# Side-chain swaps in a nanobody against a PqqD family protein

Target, a PqqD family protein from Bacillota: MKKNNNVISENYLERKPARPEGISWSADENGIVTLDIENTGAFNRIAQKLLKKPKVTHIHLDEIGSFVWPLLDGEKNIIELGKEVEKHFGEKANPLYERLAKYFQILDSYHFVEWK

Starting nanobody (both chains are numbered sequentially): DVQLQASGGGSVQAGGSLRLSCVASQNNKKIAWMGWYRQVPGSQRERVALISAKYNIFAGSVEGRFTISRDNAKNSIYLQMNNLKPEDSAVYYCRAETNKDYWGQGTQVTVSS

Modelled complex:
Amino acid sequence: MKKNNNVISENYLERKPARPEGISWSADENGIVTLDIENTGAFNRIAQKLLKKPKVTHIHLDEIGSFVWPLLDGEKNIIELGKEVEKHFGEKANPLYERLAKYFQILDSYHFVEWK
Amino acid sequence: DVQLQASGGGSVQAGGSLRLSCVASQNNKKIAWMGWYRQVPGSQRERVALISAKYNIFAGSVEGRFTISRDNAKNSIYLQMNNLKPEDSAVYYCRAETNKDYWGQGTQVTVSS
Repeated sequence: MKKNNNVISENYLERKPARPEGISWSADENGIVTLDIENTGAFNRIAQKLLKKPKVTHIHLDEIGSFVWPLLDGEKNIIELGKEVEKHFGEKANPLYERLAKYFQILDSYHFVEWK
Repeated sequence: DVQLQASGGGSVQAGGSLRLSCVASQNNKKIAWMGWYRQVPGSQRERVALISAKYNIFAGSVEGRFTISRDNAKNSIYLQMNNLKPEDSAVYYCRAETNKDYWGQGTQVTVSS
């Protein structure tokens, strides 16, 4: 039973995140990434027509999350990604690995990350 | 739509240098992140370098030897490759970091010992 090994455990930080295929996203001129979630399913389609709810929900990443996003290629583990973040952001990234773990936890909950 | 064309490849002896160019055609959109990737036949493409307005990021195997630059007036990025090694031999591709899966044509770099 390894599900309660925390996001900060040694084994978790050795995992290699990758962006799944088919994720819709864009970046603005400052490099800030927006991830798109399609609101699918029969009930959501009815709500889109009757209540004019949008087909897509937009999730805006912060500056550090946006920096990390293009690096997710399944080749670097979280420790290595953290070193890149520290190199470019310094103390602004603290507490570094707690923030990264939370970032991946959120992405995982939306299925925006695959683990290699 | 964004179309990317890489050029500047060729053959060079180990220790030599090459400069790759990539011209982007885009229809009125800025692209925040662009990069260079390389591929040896039978292997996955690997990221070599990324560039944005603020940051340059390199693979560890090329750090210190390669530099990346961008000329927004020409819609171009460049990869300066110095102290080339035989293991740098590959087809090099440029990419706009978007959710689109188009790579375009690459340029062959061959480094002989």

All structures and changes in binding described here are predicted, not measured.

## CDR2 and CDR3 contacts

For the Leu50Gly + Asn99Tyr mutant, predicted affinity falls far below that of the starting design. In the starting nanobody, CDR2 Leu50 rests on target Pro70 and CDR3 Asn99 on target Trp25. Glycine removes one side chain while tyrosine enlarges the other. The mutant cannot be placed reliably, so the cause remains open.

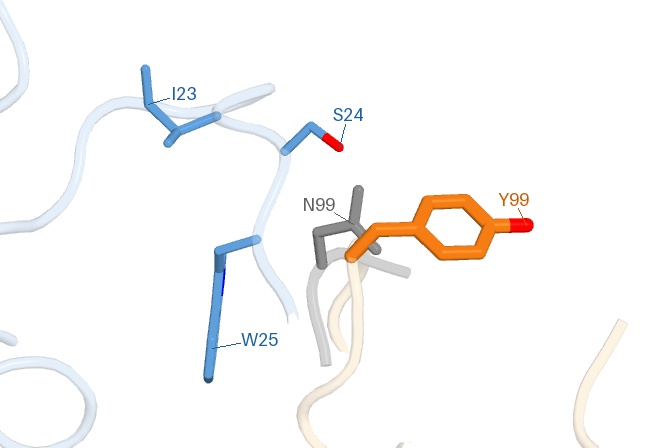
Asn99Tyr near target Ile23, Ser24 and Trp25, with the old side chain gray, the new one orange and target residues blue. These views use one predicted model apiece and draw its polar contacts as dashes; some don't hold up in repeat predictions, and the text doesn't count them.

Modelled binding after Tyr55Pro + Glu97Asn is much worse than at the start. CDR2 Tyr55 hydrogen-bonds to target Glu63 and lies against target Phe67, His88 and Phe89, while CDR3 Glu97 forms a salt bridge with target Arg19. The swaps remove an aromatic ring and a charge, and no dependable pose emerges.

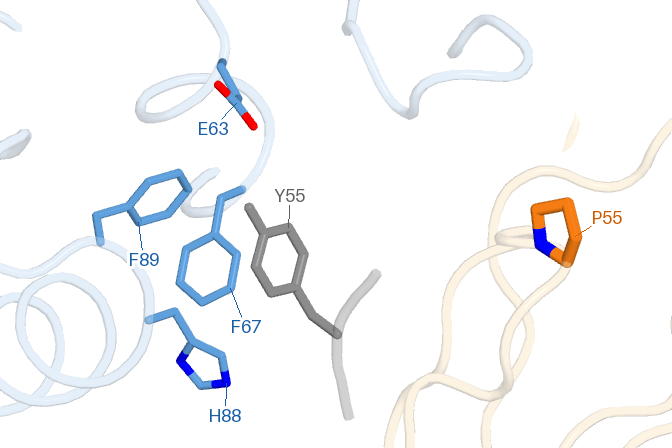
Tyr55Pro overlaid on the earlier pose, with target Glu63, Phe67, His88 and Phe89.

With Ile57His + Phe58Gln in CDR2, computed affinity worsens sharply. Nanobody Ile57 normally meets target Phe67 and Leu71, whereas Phe58 only grazes target Glu84. A polar histidine may suit that hydrophobic patch poorly, but the mutant's placement is too uncertain to tell.

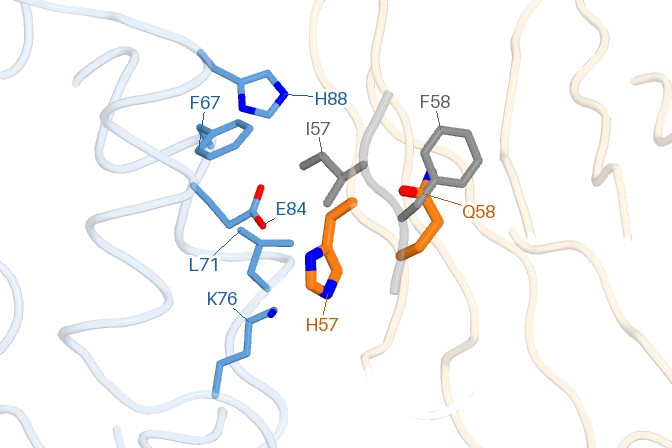
Ile57His + Phe58Gln with target Phe67, Leu71, Lys76, Glu84 and His88.

Carrying Phe58Trp + Thr98Phe, the nanobody is predicted to bind far more loosely. Both original residues make marginal contacts, Phe58 with target Glu84 and Thr98 with target Trp25. The larger rings may be hard to accommodate, although there is no trustworthy pose to show this.

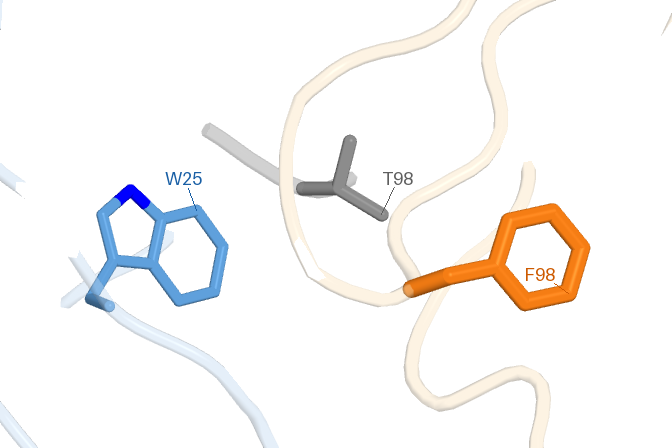
Thr98Phe overlaid on the earlier pose, with target Trp25.

## The target's Ile23–Gly31 segment

Lys30Leu + Asn99Ser brings a predicted improvement in binding and becomes the current lead. CDR1 position 30 has no stable target contact before or after. Nanobody Ser99 keeps the contact with target Trp25 and adds target Ser24, while nanobody Trp33 gains a hydrogen bond to the backbone of target Gly31. A smaller residue may let CDR3 settle closer, though neither swap is tested alone.

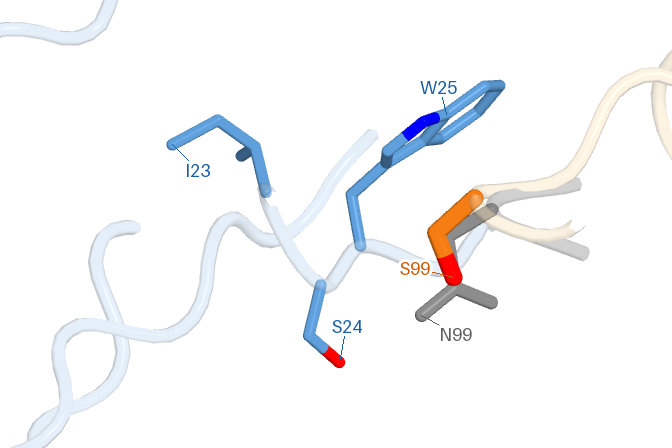
Asn99Ser with target Ile23, Ser24 and Trp25.

The Ala53Pro mutant is predicted to bind better than the current lead, and it is carried forward. In CDR2, alanine just brushes target Glu29, whereas proline sits against target Asn30. Nanobody Ser99 also gains a hydrogen bond to the target Trp25 backbone, although nanobody Ala32 loses contact with target Ala27. The proline ring plausibly supplies both packing surface and a stiffer loop.

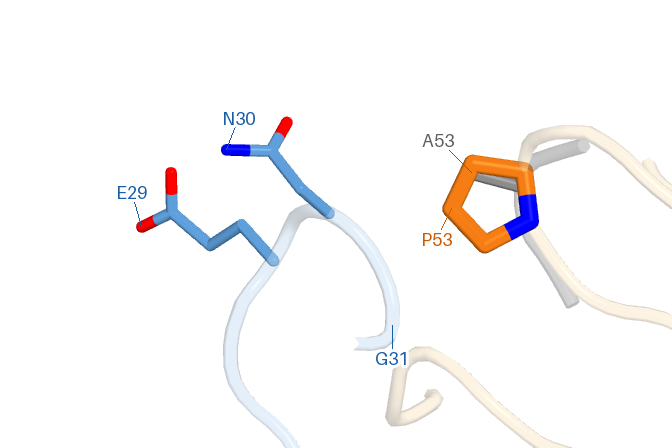
Ala53Pro with target Glu29, Asn30 and Gly31.

## The aromatic cluster and CDR3

For Tyr55Ser + Thr98Ser, predicted affinity drops far below the current lead's. Nanobody Ser55 touches target Phe67 and hydrogen-bonds to target His88, but lacks tyrosine's contacts with target Glu63 and Phe89. Ser98 loses threonine's hydrogen bond to the target Trp25 backbone. Nearby nanobody residues also let go: Pro53 of target Asn30, Lys54 of target Glu63, and Asn56 of target His88. Serine may be too small to anchor CDR2.

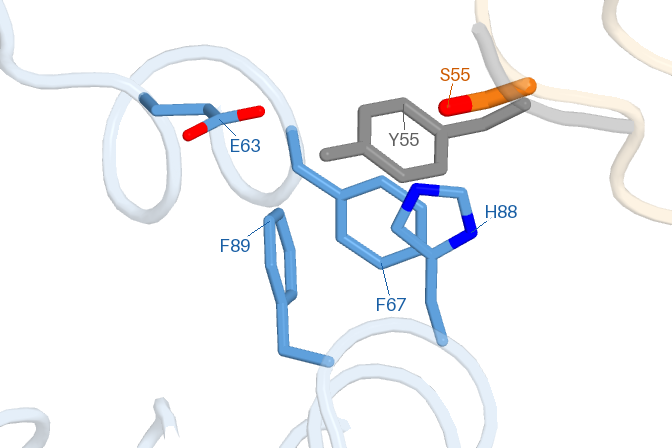
Tyr55Ser with target Glu63, Phe67, His88 and Phe89.

Computed binding after Pro53Phe + Tyr55Arg is much weaker than the current lead's, with no reliable pose. A bulky ring replaces the proline beside target Asn30, and a flexible, charged chain replaces the tyrosine against target Phe67, His88 and Phe89. Either could be responsible.

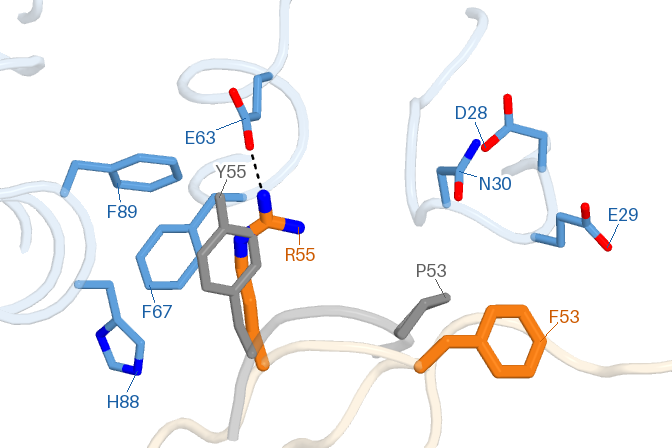
Pro53Phe + Tyr55Arg with target Asp28, Glu29, Asn30, Glu63, Phe67, His88 and Phe89.

With Tyr55Met + Ser99Val, modelled affinity declines steeply and the placement is uncertain. Methionine is hydrophobic but offers the target's aromatic cluster no ring. Valine lacks the hydroxyl of nanobody Ser99, which lies against target Ser24 and Trp25 and hydrogen-bonds to the latter's backbone.

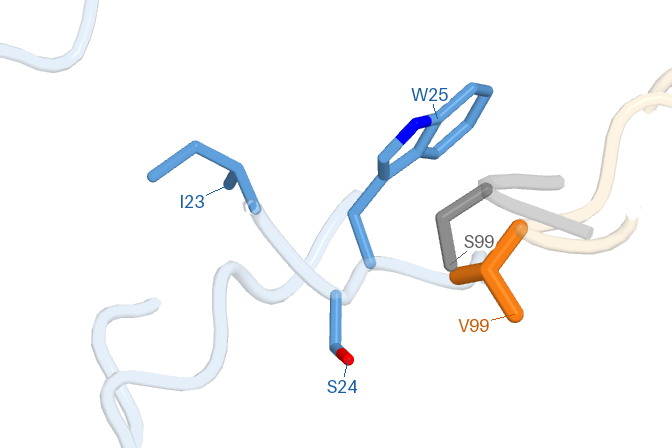
Ser99Val overlaid on the earlier pose, with target Ile23, Ser24 and Trp25.

Given Asn56Thr + Glu97Ile, the nanobody is expected to bind about as before, so the current lead stays. Thr56 preserves a backbone hydrogen bond to target His88, which needs no particular side chain. Glu97 only skims target Trp25 in the current lead, whereas Ile97 packs against target Trp25 and Pro70. Nanobody Pro53 also gains contacts, but Trp33 loses its bond to target Gly31 and Ser99 leaves target Ser24. Gains and losses may cancel.

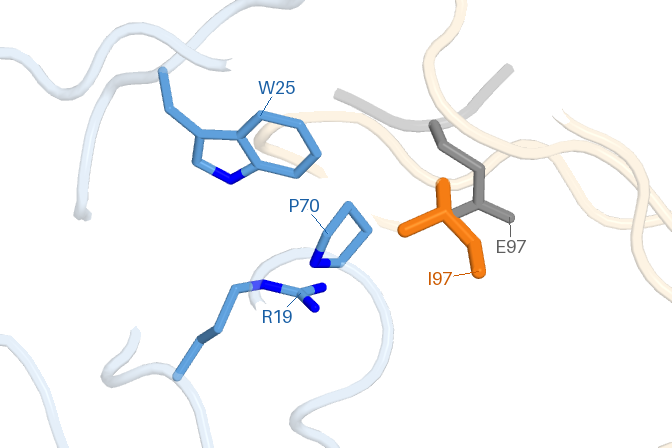
Glu97Ile with target Arg19, Trp25 and Pro70.

Tyr55Ser + Glu97Asp brings a large predicted impairment to binding. Nanobody Asp97 forms a salt bridge with target Arg19 and contacts target Trp25, but Ser55 holds no lasting contact. Nanobody Pro53, Lys54 and Asn56 lose the same interactions as in the earlier Ser55 mutant, although Lys54 now touches target Asn30. The new salt bridge apparently cannot offset a loosened CDR2.

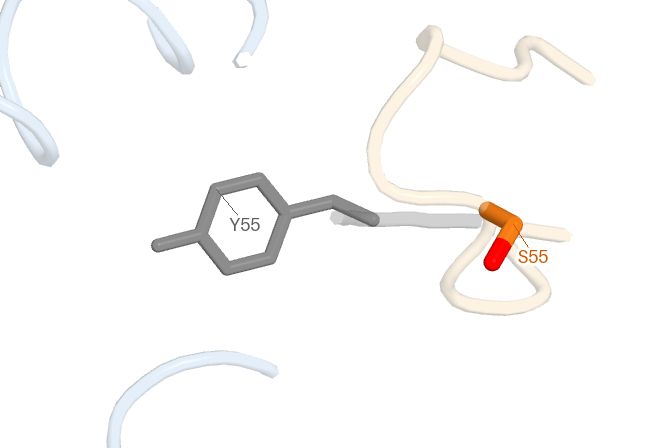
Tyr55Ser, with the old nanobody overlaid on the new pose and no target residue near enough to draw.

## The helical surface around target Phe67

Trp33His + Ile57Phe is a major setback for predicted affinity relative to the current lead. In CDR1, His33 keeps tryptophan's packing on target Gly31 and Pro70, but loses target Phe67 and the Gly31 hydrogen bond. Nanobody Phe57 also gives up target Phe67, retaining Leu71 and reaching Lys76 and Glu84 on the target. Two contacts with the same ring thus disappear, and nanobody Ser99 stops packing on target Trp25.

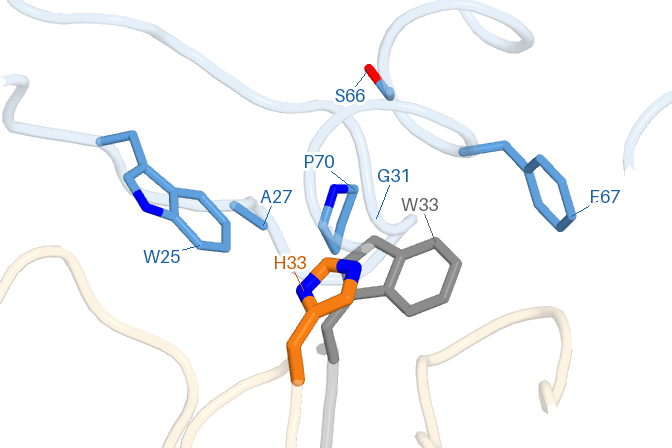
Trp33His with target Trp25, Ala27, Gly31, Ser66, Phe67 and Pro70.

For Trp33His alone, predicted affinity also falls far below the current lead's. Histidine again misses target Phe67 and the hydrogen bond to target Gly31, and nanobody Ser99 loses a hydrogen bond to target Trp25. Extra contacts from nanobody Pro53 to target Glu29 and Gly31 do not compensate. Tryptophan's larger ring system seems needed to span from the target's strand to its helix.

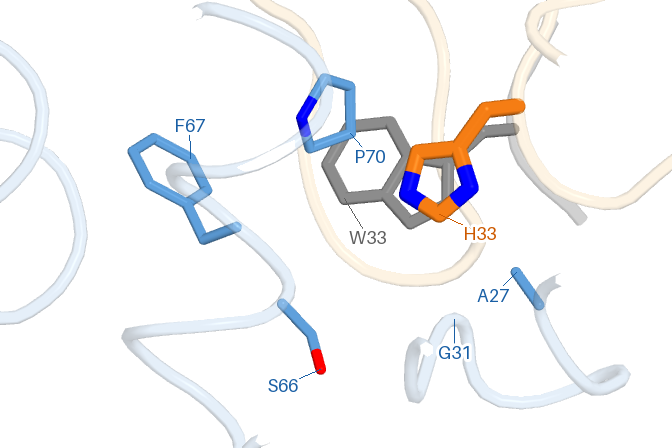
Trp33His with target Ala27, Gly31, Ser66, Phe67 and Pro70.

Modelled binding after Tyr55His + Lys100Pro is better than that of the current lead, which this mutant replaces. Nanobody His55 keeps all three aromatic contacts and hydrogen-bonds to target His88 instead of Glu63, while nanobody Asn56 loses its bond to target His88. CDR3 position 100 has no persistent contact either way, but its neighbor Ser99 trades a hydrogen bond to the target Trp25 backbone for one to target Ile23. Histidine's polar ring or a proline-stiffened CDR3 could account for the gain.

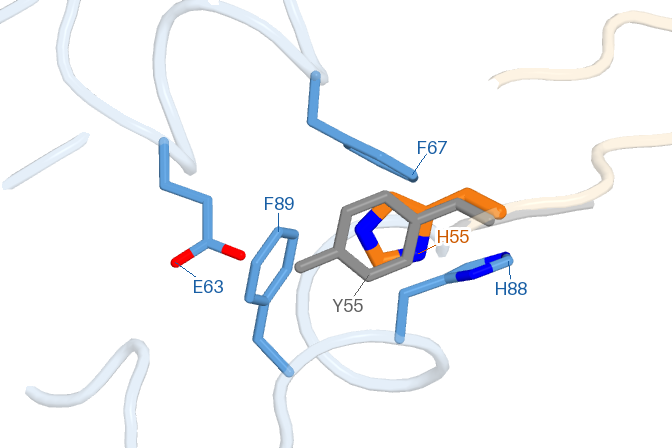
Tyr55His with target Glu63, Phe67, His88 and Phe89.

With Pro53Ser + His55Tyr, computed affinity worsens relative to the current lead. Nanobody Ser53 exchanges packing on target Asn30 for a hydrogen bond to the target Glu29 backbone. Tyr55 keeps the aromatic contacts and bonds to target Glu63 again, and nanobody Asn56 regains target His88. The added hydrogen bonds bring no net benefit, perhaps because proline's rigidity is lost, but the two swaps cannot be separated.

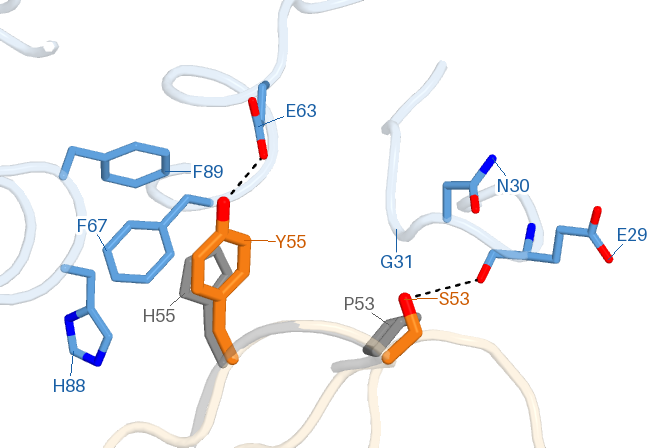
Pro53Ser + His55Tyr with target Glu29, Asn30, Gly31, Glu63, Phe67, His88 and Phe89.

With Ile57Asp, the nanobody is predicted to bind far more loosely than the current lead. Isoleucine lies against target Phe67, Leu71 and Glu84, whereas aspartate leaves all three and hydrogen-bonds to target His88. The pose shifts, and nanobody His55 loses target Phe67 and its bond to target His88. A carboxylate is probably unwelcome on a hydrophobic patch bordered by a glutamate.

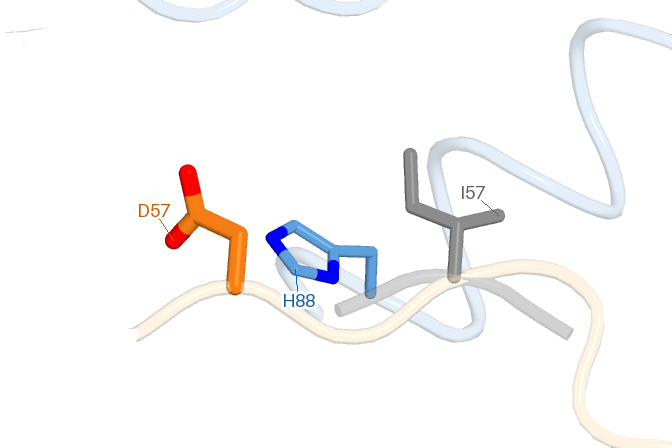
Ile57Asp with target His88, the old nanobody overlaid on the new pose.

## What the predictions favor

The best design carries Lys30Leu + Ala53Pro + Tyr55His + Asn99Ser + Lys100Pro. It is predicted to bind far better than the start, with a confidently modelled interface.

Final nanobody: DVQLQASGGGSVQAGGSLRLSCVASQNNKLIAWMGWYRQVPGSQRERVALISPKHNIFAGSVEGRFTISRDNAKNSIYLQMNNLKPEDSAVYYCRAETSPDYWGQGTQVTVSS

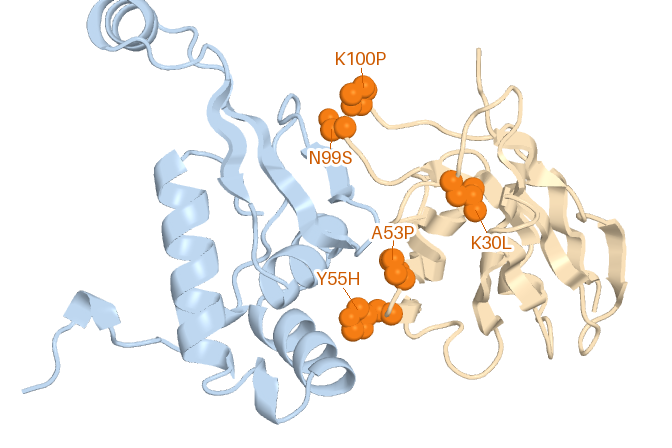
The final complex, with the target pale blue, the nanobody pale orange and side chains that differ from the start as orange spheres.

The predictions favor surrounding target Phe67 with three nanobody side chains: a large aromatic at 33, an aliphatic residue at 57 and a hydrogen-bonding aromatic ring at 55. Histidine at 55 features in the best design, and tyrosine makes the same aromatic contacts. Along target Ile23–Gly31, they favor proline at nanobody position 53 and small hydroxyl-bearing residues at 98 and 99 that can bond to the target backbone.

Three salt bridges are retained but never tested directly: nanobody Arg47 with target Asp73, nanobody Lys54 with target Glu63, and nanobody Glu63 with target Lys87. Nanobody positions 56 and 97 appear more tolerant, and the individual contributions of Leu30 and Pro100 are unknown.

The clearest swaps to avoid are Trp33His and Ile57Asp, each sufficient for a large predicted loss. Every mutant lacking an aromatic ring at 55 also fares far worse, though always alongside a second swap. New polar contacts do not appear to repay lost packing around target Phe67.